A tyrosine on one of the target's β-strands lies within a site that also takes in a loop and a small hydrophobic patch, formed by helices and ringed by charged side chains. The target is a bacterial ArsR family transcriptional regulator, and the binder is a nanobody (VHH) of 124 residues.

Target sequence: MKHLSEEILEEWAELLKALAHPIRLRILATLIEGRQCVKNLSELLKISQPNVSQHLGILRNKGIVGCKRDGSVVCYYIKDERALKIYEILSKEVTKWQETSSH

Starting nanobody: QVQLQESGGGLVQPGGSLRLSCAASGFEVRYYATSWVRQAPGEGREWVSGIRGFSGDTDYADSVKGRFTIARDNVKNTLYLLMDSLKSDDTAVYYCAKGYFGLDIRDLSNIDSWGQGTQVTVSS

Predicted structure:
Amino acid sequence: MKHLSEEILEEWAELLKALAHPIRLRILATLIEGRQCVKNLSELLKISQPNVSQHLGILRNKGIVGCKRDGSVVCYYIKDERALKIYEILSKEVTKWQETSSH
Amino acid sequence: QVQLQESGGGLVQPGGSLRLSCAASGFEVRYYATSWVRQAPGEGREWVSGIRGFSGDTDYADSVKGRFTIARDNVKNTLYLLMDSLKSDDTAVYYCAKGYFGLDIRDLSNIDSWGQGTQVTVSS
């Protein structure tokens, strides 16, 4: 095992806490599945605008997602490759579960 | 620290071929949009080709489609551009570029890191 400082462990904990919510995982999945930066997350997720904005704020504050203006609208994208890596791991678990349960 | 280092440029005759390489460090090419962008003398920068990171989808400018092939090696963390059937109009400095996964790869304002560039000259 590599030497792990307290600062590294705290950073990892903050990343994991930022992702640890069903709504934020749905946001992550939506951004990864999109071919372009994603607009209108409130409509896509069928969640109120203030609620989506709160969760986006958490992800933005930790540098997990970014935003860019596209005309008068803001669109969102993934910034942190570690979030992509975590999603990839989780996605493989779903595929594995589906294969096992198809019997 | 993010670094992109191009190589493989040179002087070639019309109809010839070149392979450009871009060695990347400080990020994994698999998780980012990566592109080749060129700049001819006296012109603005023109997007040439790109790979969407996670999906691996490739795309090409109409001016190079069918002649150029973009590829990457995730183990070597390297992006390539195989250029065939070169024309004088392909003379330019070629840059390797990096942007975030979900942003439009054709939009140069979305690029957050650039290489130094490598000169390609197509001349008889």
């Amino acid at each position: 095992m590599k030497h792990l400082s307290e600062e590294i462990l705290e950073e990892w904990a903050e990343l994991l806490k930022a992702l640890a919510h069903p709504i934020r995982l749905r946001i992550l999945a939506t951004l990864i599945e999109g071919r372009q930066c994603v607009k209108n997350l409130s409509e896509l997720l069928k969640i109120s605008q203030p609620n989506v904005s709160q969760h986006l704020g958490i992800l933005r504050n930790k540098g997990i997602v970014g935003c860019k203006r596209d005309g008068s609208v803001v669109c969102y994208y993934i910034k942190d490759e570690r979030a992509l890596k975590i999603y990839e791991i989780l996605s493989k678990e779903v595929t594995k579960w589906q294969e096992t349960s198809s019997h | 620290q993010v670094q992109l280092q191009e190589s493989g440029g040179g002087l070639v005759q019309p109809g010839g071929s070149l392979r450009l390489s871009c060695a990347a460090s400080g990020f994994e090419v698999r998780y980012y949009a990566t592109s080749w962008v060129r700049q001819a003398p006296g012109e603005g920068r023109e997007w040439v080709s790109g790979i969407r990171g996670f999906s691996g989808d490739t795309d090409y400018a109409d001016s190079v489609k069918g002649r150029f092939t973009i590829a990457r090696d995730n183990v070597k963390n390297t992006l390539y551009l195989l250029m065939d059937s070169l024309k004088s109009d392909d003379t330019a400095v070629y840059y390797c570029a990096k942007g975030y996964f979900g942003l439009d790869i054709r939009d140069l304002s979305n690029i957050d890191s650039w290489g130094q560039g490598t000169q390609v000259t197509v001349s008889s």

The tyrosine is the target's Y77, and the patch includes its I32 and L84. Numbering runs sequentially along each chain and follows no antibody scheme. All structures and changes in binding given here are predicted, not measured. Each candidate is a mutation of the baseline, meaning the best nanobody up to that point.

## Candidate 1: Y31H

In CDR1, Y31 lies against the target's E81, L84 and K85 and hydrogen-bonds to its E88. As a variant of the baseline, Y31H is predicted to be a far weaker binder. The complex cannot be modelled with confidence, so the new contacts are unknown. Histidine is probably too small to cover this helix face and still reach E88.

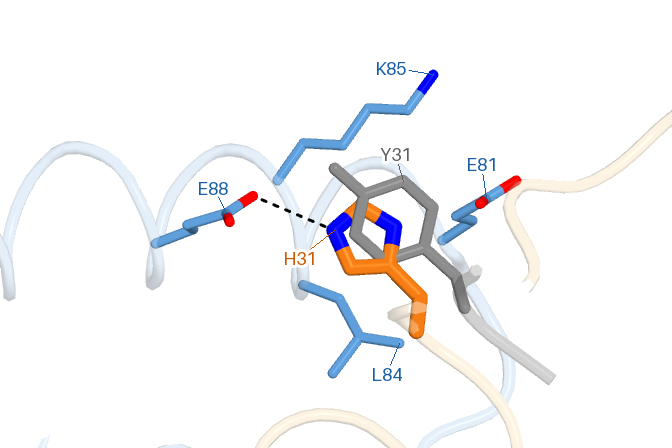
Y31H, with the old side chain in gray, the new one in orange, and target residues E81, L84, K85 and E88 in blue. The close-ups each come from a single predicted structure, whose polar contacts are dashed; a bond that most other predictions lack is treated as absent in the text.

## Candidate 2: N110S

N110, in CDR3, rests on the target's K68 and forms a hydrogen bond with it. Scored against the target, N110S shows a large loss in predicted affinity. No reliable structure results, but serine may be too short to meet the lysine as the asparagine amide does.

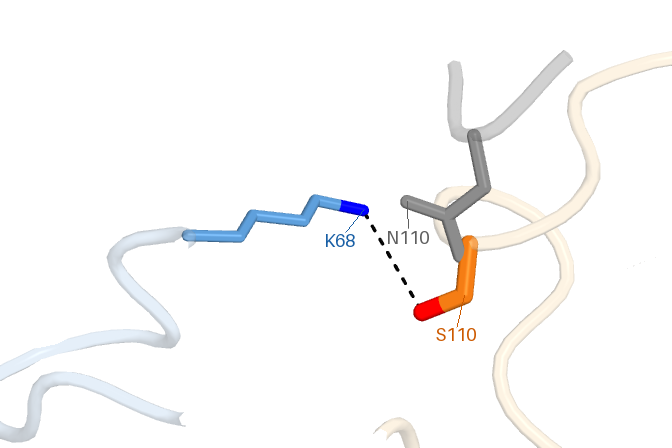
N110S beside the target's K68.

## Candidate 3: F54I

The ring of F54, in CDR2, touches the target's I32 and E88. One would expect the F54I variant to bind more tightly than the baseline, and it is carried forward. Isoleucine keeps the contact with E88 and gives up close packing on I32. The contacts alone do not explain the gain, though a smaller hydrophobic side chain may fit more easily at the edge of the patch.

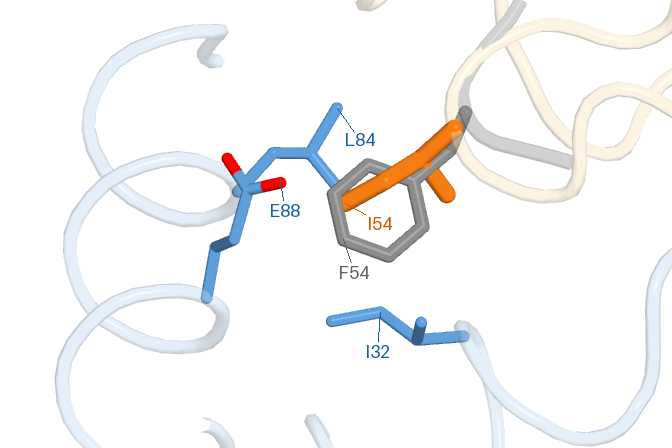
F54I among target residues I32, L84 and E88.

## Candidate 4: D57S

D57 of CDR2 forms a salt bridge with R35 in the target's loop. D57S is modelled as a weaker binder than the baseline. Serine makes no lasting contact with the target, and the binder's I54 shifts from the target's E88 to its L84. Loss of the charge pair is the likely cost.

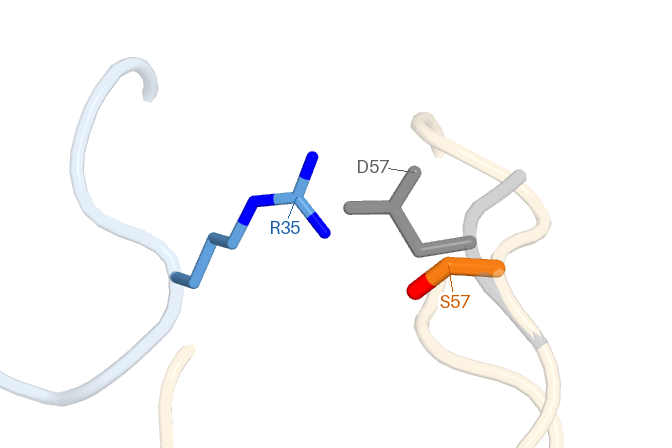
D57S and the target's R35.

## Candidate 5: Y31Q

In the current baseline, the binder's Y31 covers the target's E81, L84, K85 and E88, with a hydrogen bond to E88. For Y31Q, the computed result is a large loss in affinity. The variant has no dependable placement on the target. Glutamine can form hydrogen bonds, as histidine can, so both probably lack the breadth and reach of the tyrosine ring.

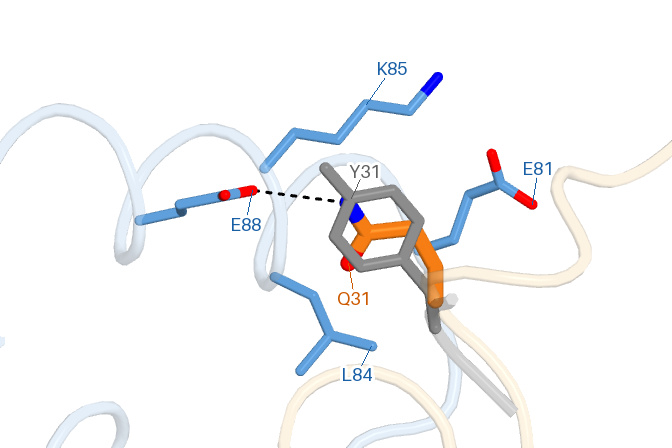
Y31Q with target residues E81, L84, K85 and E88.

## Candidate 6: G102H

G102, in CDR3, makes a backbone-to-backbone hydrogen bond with the target's C37. Compared with the baseline, G102H would be expected to bind far more weakly. Its binding geometry is uncertain. Glycine lets two backbones approach closely, and a histidine ring plausibly either collides with the target or forces CDR3 into another shape.

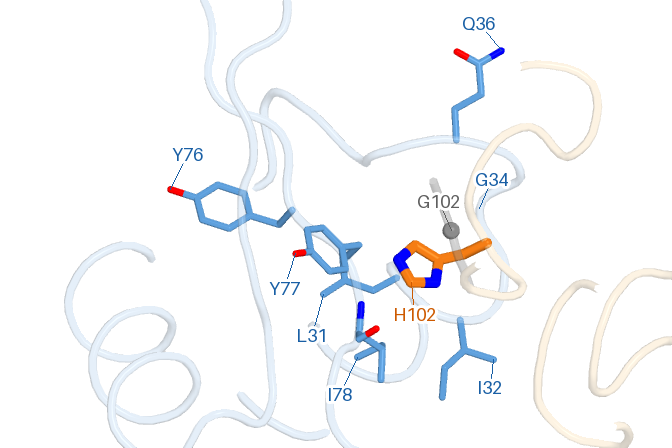
G102H amid target residues L31, I32, G34, Q36, Y76, Y77 and I78.

## Candidate 7: F101M

F101 of CDR3 sits against the target's I32. F101M is a stronger binder in the prediction and joins F54I in the baseline. Methionine touches both I32 and L84, which suggests that a flexible chain follows the hydrophobic patch better than a rigid ring.

Elsewhere, the binder's S109 gains a backbone hydrogen bond to the target's K68. Less favorably, the binder's D107 comes near the target's like-charged D70, and its I54 loosens from the target's E88.

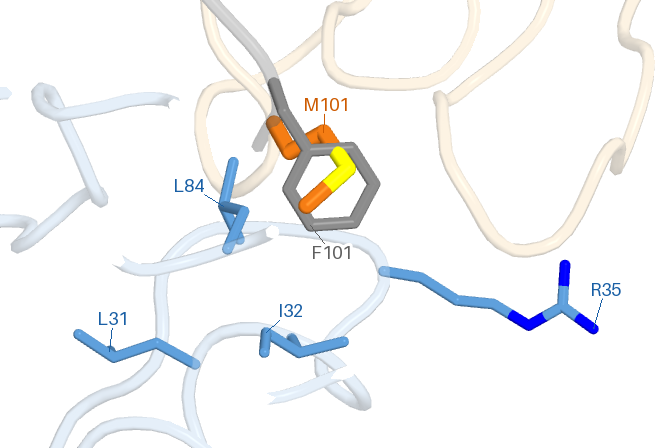
F101M with target residues L31, I32, R35 and L84.

## Candidate 8: I54R

I54, in CDR2, now only grazes the target's I32, L84 and E88. Evaluated against the target, I54R gives a predicted loss in affinity. Arginine lies on I32 and forms a salt bridge with the target's E33, while the binder's E28 stops packing against the target's E81. The new bridge may not repay the cost of confining a long, charged side chain beside a hydrophobic surface.

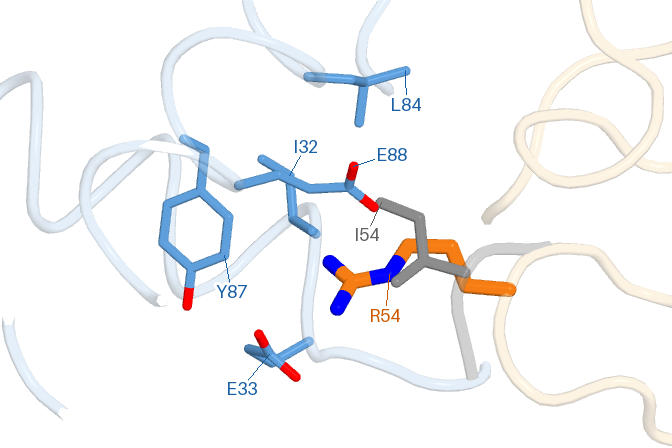
I54R near target residues I32, E33, L84, Y87 and E88.

## Candidate 9: M101I

M101 of CDR3 spans the target's I32 and L84. One would expect M101I to bind more weakly than the baseline. Isoleucine keeps both contacts and adds packing and a backbone hydrogen bond with the target's I78. However, the binder's E28, Y100 and N110 lose their packing on the target's E81, K79 and K68, respectively. The branched side chain seems to gain its local fit at the expense of the wider interface.

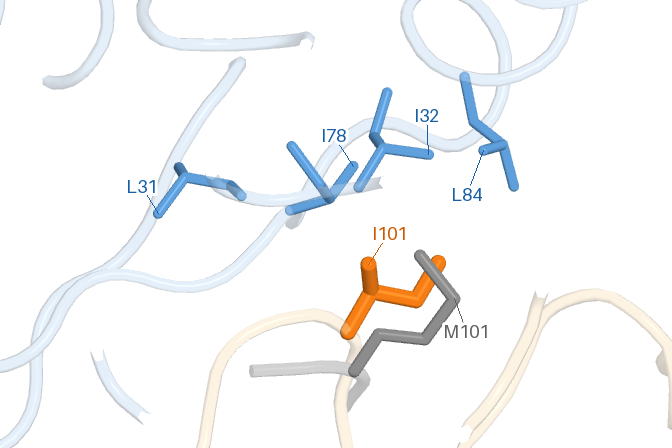
M101I with target residues L31, I32, I78 and L84.

## Candidate 10: Y100R

Y100, in CDR3, lies against the target's Y77 and K79. As a variant of the baseline, Y100R is computed to be a much weaker binder. No trustworthy model of the complex emerges. The mutation removes an aromatic partner for Y77 and could put a positive charge near K79, and either might contribute.

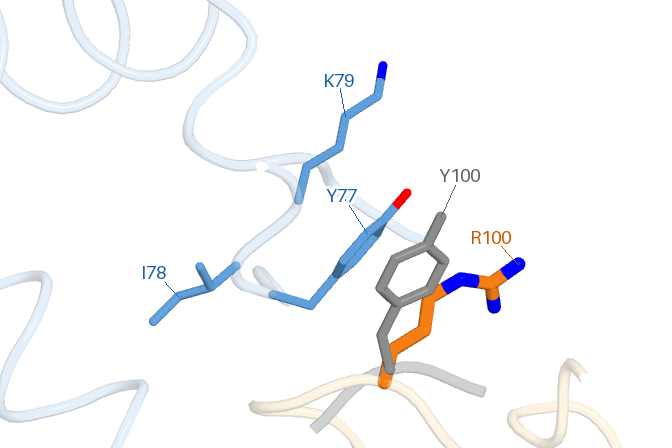
Y100R beside target residues Y77, I78 and K79.

## Candidate 11: D57E

This mutation lengthens D57, the CDR2 acid that pairs with the target's R35. Scored against the target, D57E shows essentially no change in predicted affinity, and the baseline keeps aspartate. Glutamate forms the same salt bridge. Taken with D57S, this suggests that charge matters more here than length.

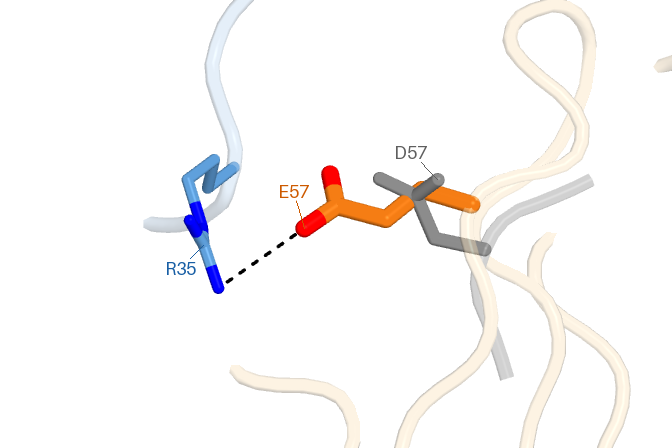
D57E and the target's R35.

## Candidate 12: L103P

L103 of CDR3 leans on the target's K68 and Y77. Compared with the baseline, L103P is expected to bind far more weakly. The nanobody cannot be placed with any certainty. Proline has less hydrophobic reach than leucine, lacks a backbone NH and restricts the backbone, so it may distort the loop as well as remove packing.

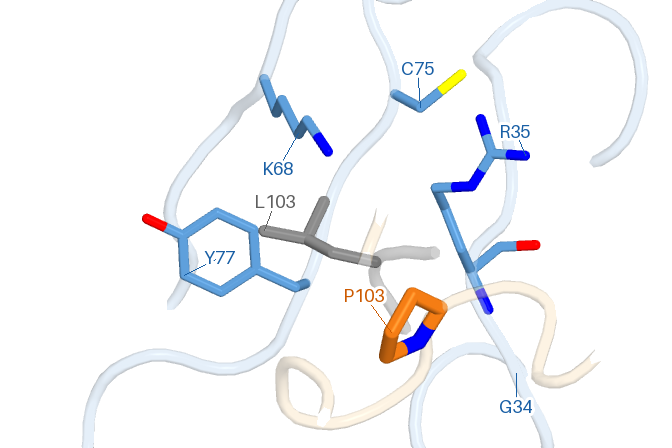
L103P with target residues G34, R35, K68, C75 and Y77.

## Candidate 13: E28L

E28, in CDR1, forms a salt bridge with the target's K85. It also touches the target's E81 and makes a backbone hydrogen bond to it, which brings like charges close together. E28L is predicted to be about as effective a binder as the baseline and is not kept.

Leucine retains only the packing on E81, so the lost attraction and the relieved repulsion may cancel. The binder's M101 gains a backbone hydrogen bond with the target's I78, while its Y100 leaves the target's K79 and its G102 loses the bond to the target's C37.

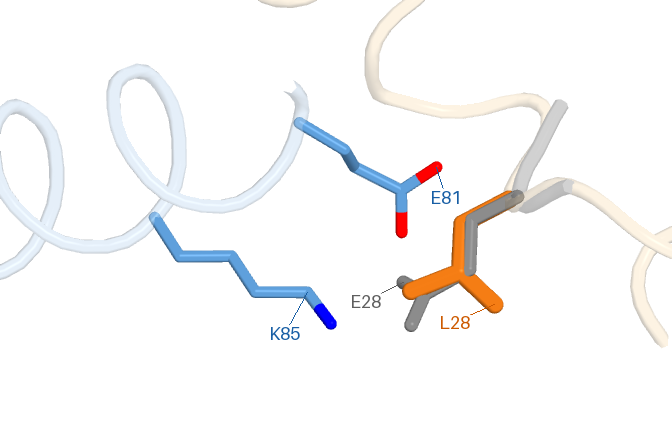
E28L beside the target's E81 and K85.

## Candidate 14: S55T

S55, in CDR2, has no consistent contact with the target. For S55T, the computed result is a gain in affinity, and the mutation enters the baseline. Threonine reaches the target's I32, and its extra methyl group probably extends the binder's cover of the hydrophobic patch.

CDR3 also adjusts: M101 gains a backbone hydrogen bond with the target's I78, and D104 settles against the target's Q36. In the same loop, G102 loses its bond to the target's C37, and N110 stops packing against the target's K68.

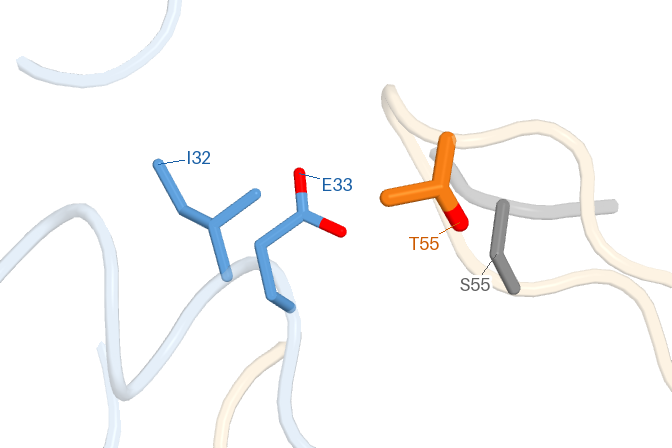
S55T with the target's I32 and E33.

## Candidate 15: Y100R

With T55 in the baseline, the binder's Y100 still rests on the target's Y77 and K79. One would expect Y100R to bind far more weakly than this baseline. Arginine stays on Y77 but loses K79, and the binder's Y31 and D104 lose their packing on the target's E81 and Q36, respectively. The lost ring, perhaps compounded by repulsion from the lysine, appears to unsettle both CDR1 and CDR3.

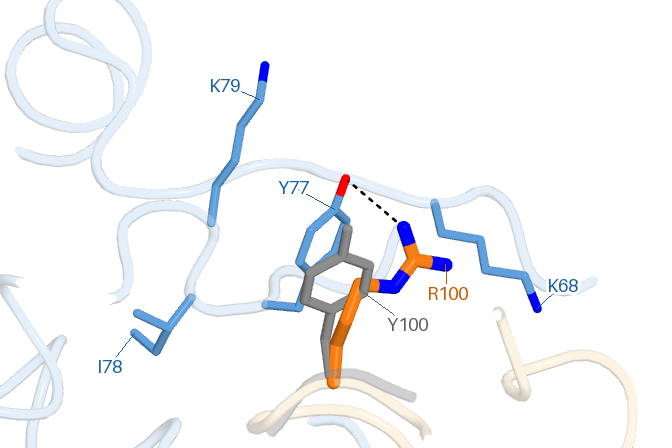
Y100R among target residues K68, Y77, I78 and K79.

## Candidate 16: I105F

I105 of CDR3 makes only glancing contact with the target's R35. I105F is modelled as a roughly equal binder, and the baseline is unchanged. Phenylalanine finds no stable partner on the target, so this side chain probably contributes little to the interface.

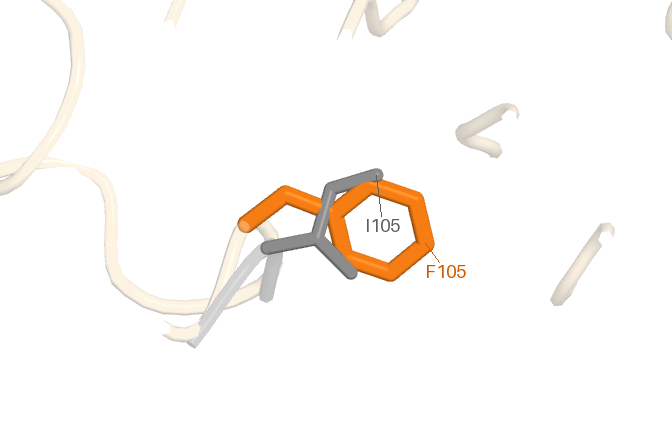
I105F, with no target residue near enough to be drawn.

## Candidate 17: E28L

In the baseline carrying T55, the binder's E28 pairs with the target's K85 and presses against its like-charged E81. Scored against the target, E28L leaves predicted affinity about the same, and glutamate stays. Leucine touches E81 without either charge interaction, which again suggests an even trade.

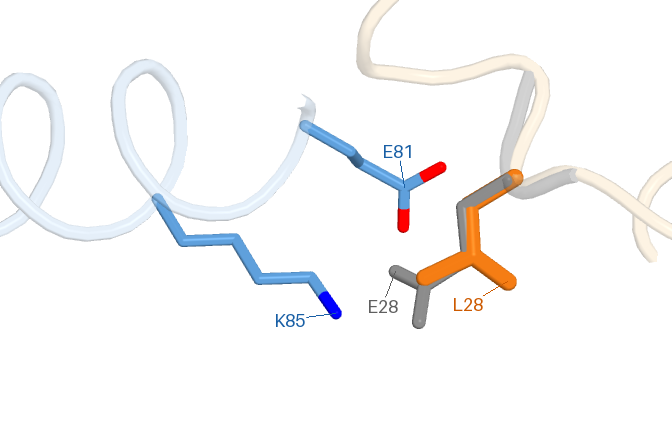
E28L with target residues E81 and K85.

## Candidate 18: Y100I

Here a branched aliphatic side chain replaces the CDR3 ring that meets the target's Y77 and K79. Compared with the baseline, Y100I would be expected to bind much more weakly. Isoleucine keeps only Y77. The binder's M101 gains packing on the target's I78, but its R30 and Y31 lose packing on the target's E88 and E81, respectively. Because a neutral replacement also fares badly, charge alone is unlikely to explain Y100R, and the position seems to need a ring that spans both target residues.

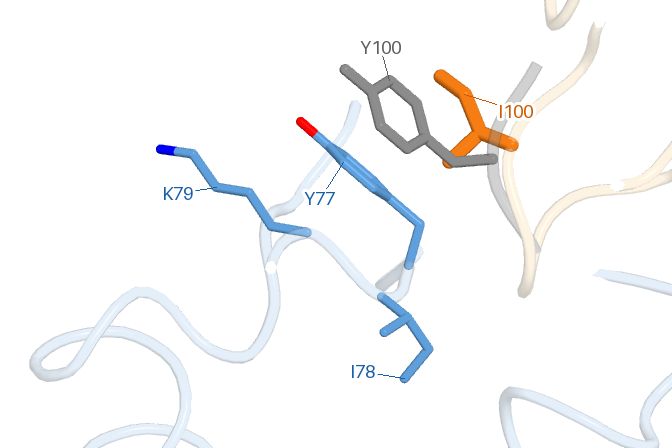
Y100I beside target residues Y77, I78 and K79.

## Candidate 19: D104Y

D104, in CDR3, sits against Q36 in the target's loop. As a variant of the baseline, D104Y is predicted to be a far weaker binder. A backbone hydrogen bond to Q36 replaces the packing, and the binder's M101 gains contact with the target's I78. These changes do not account for so large a loss, though the added bulk or the missing negative charge near the target's R35 could play a part.

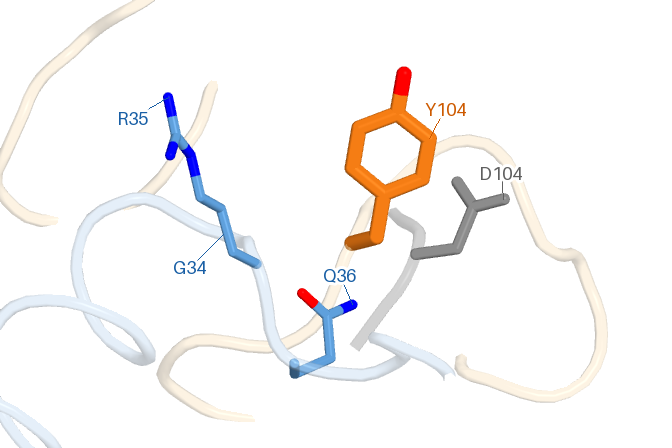
D104Y with target residues G34, R35 and Q36.

## The resulting design

The best design overall is candidate 14, which carries F54I+S55T+F101M relative to the start. It is predicted to bind far better than the starting nanobody, and its interface is modelled with confidence.

Final nanobody: QVQLQESGGGLVQPGGSLRLSCAASGFEVRYYATSWVRQAPGEGREWVSGIRGITGDTDYADSVKGRFTIARDNVKNTLYLLMDSLKSDDTAVYYCAKGYMGLDIRDLSNIDSWGQGTQVTVSS

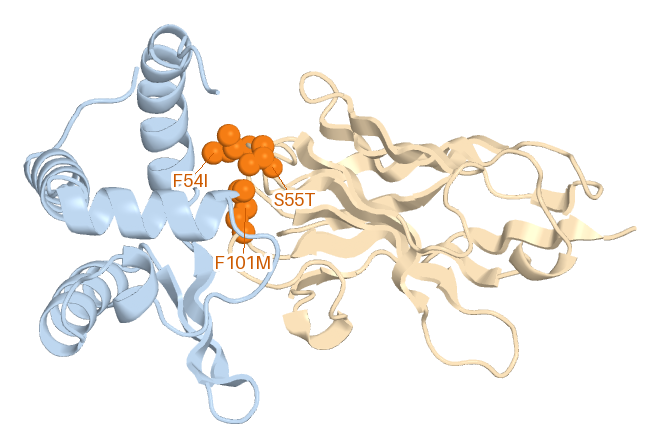
The whole final complex, with the target in pale blue, the binder in pale orange and the side chains that differ from the start as orange spheres.

## What this target wants from a binder

The predictions favor tyrosines at binder positions 31 and 100. Y31 covers the target's helix from E81 to E88, flanked in CDR1 by R30, which forms a salt bridge with the target's E88, and Y32, which hydrogen-bonds to its E81. Y100 spans the target's Y77 and K79.

Over the target's I32 and L84, the models prefer moderately sized, uncharged side chains with some hydrophobic surface. That means isoleucine at binder position 54, threonine at 55 and flexible methionine at 101. Extra local contacts are a poor guide here, since I54R and M101I both add some and still lower predicted affinity.

In the rest of CDR3, the predictions favor glycine at 102, whose backbone bonds to the target's L31 in the final model, and leucine at 103 against the target's Y77. They also favor aspartate at 104 beside the target's Q36, and asparagine at 110 to hydrogen-bond with its K68. At binder position 57, either acid does better than serine, although the bridge to the target's R35 is not among the final model's contacts. Binder positions 28 and 105 tolerate the replacements tried.

The changes most to be avoided, by these predictions, are replacing either key tyrosine, adding bulk at binder position 102 or 104, putting proline at 103 and shortening 110. Phenylalanine or arginine at 54 and phenylalanine or isoleucine at 101 carry more moderate predicted penalties.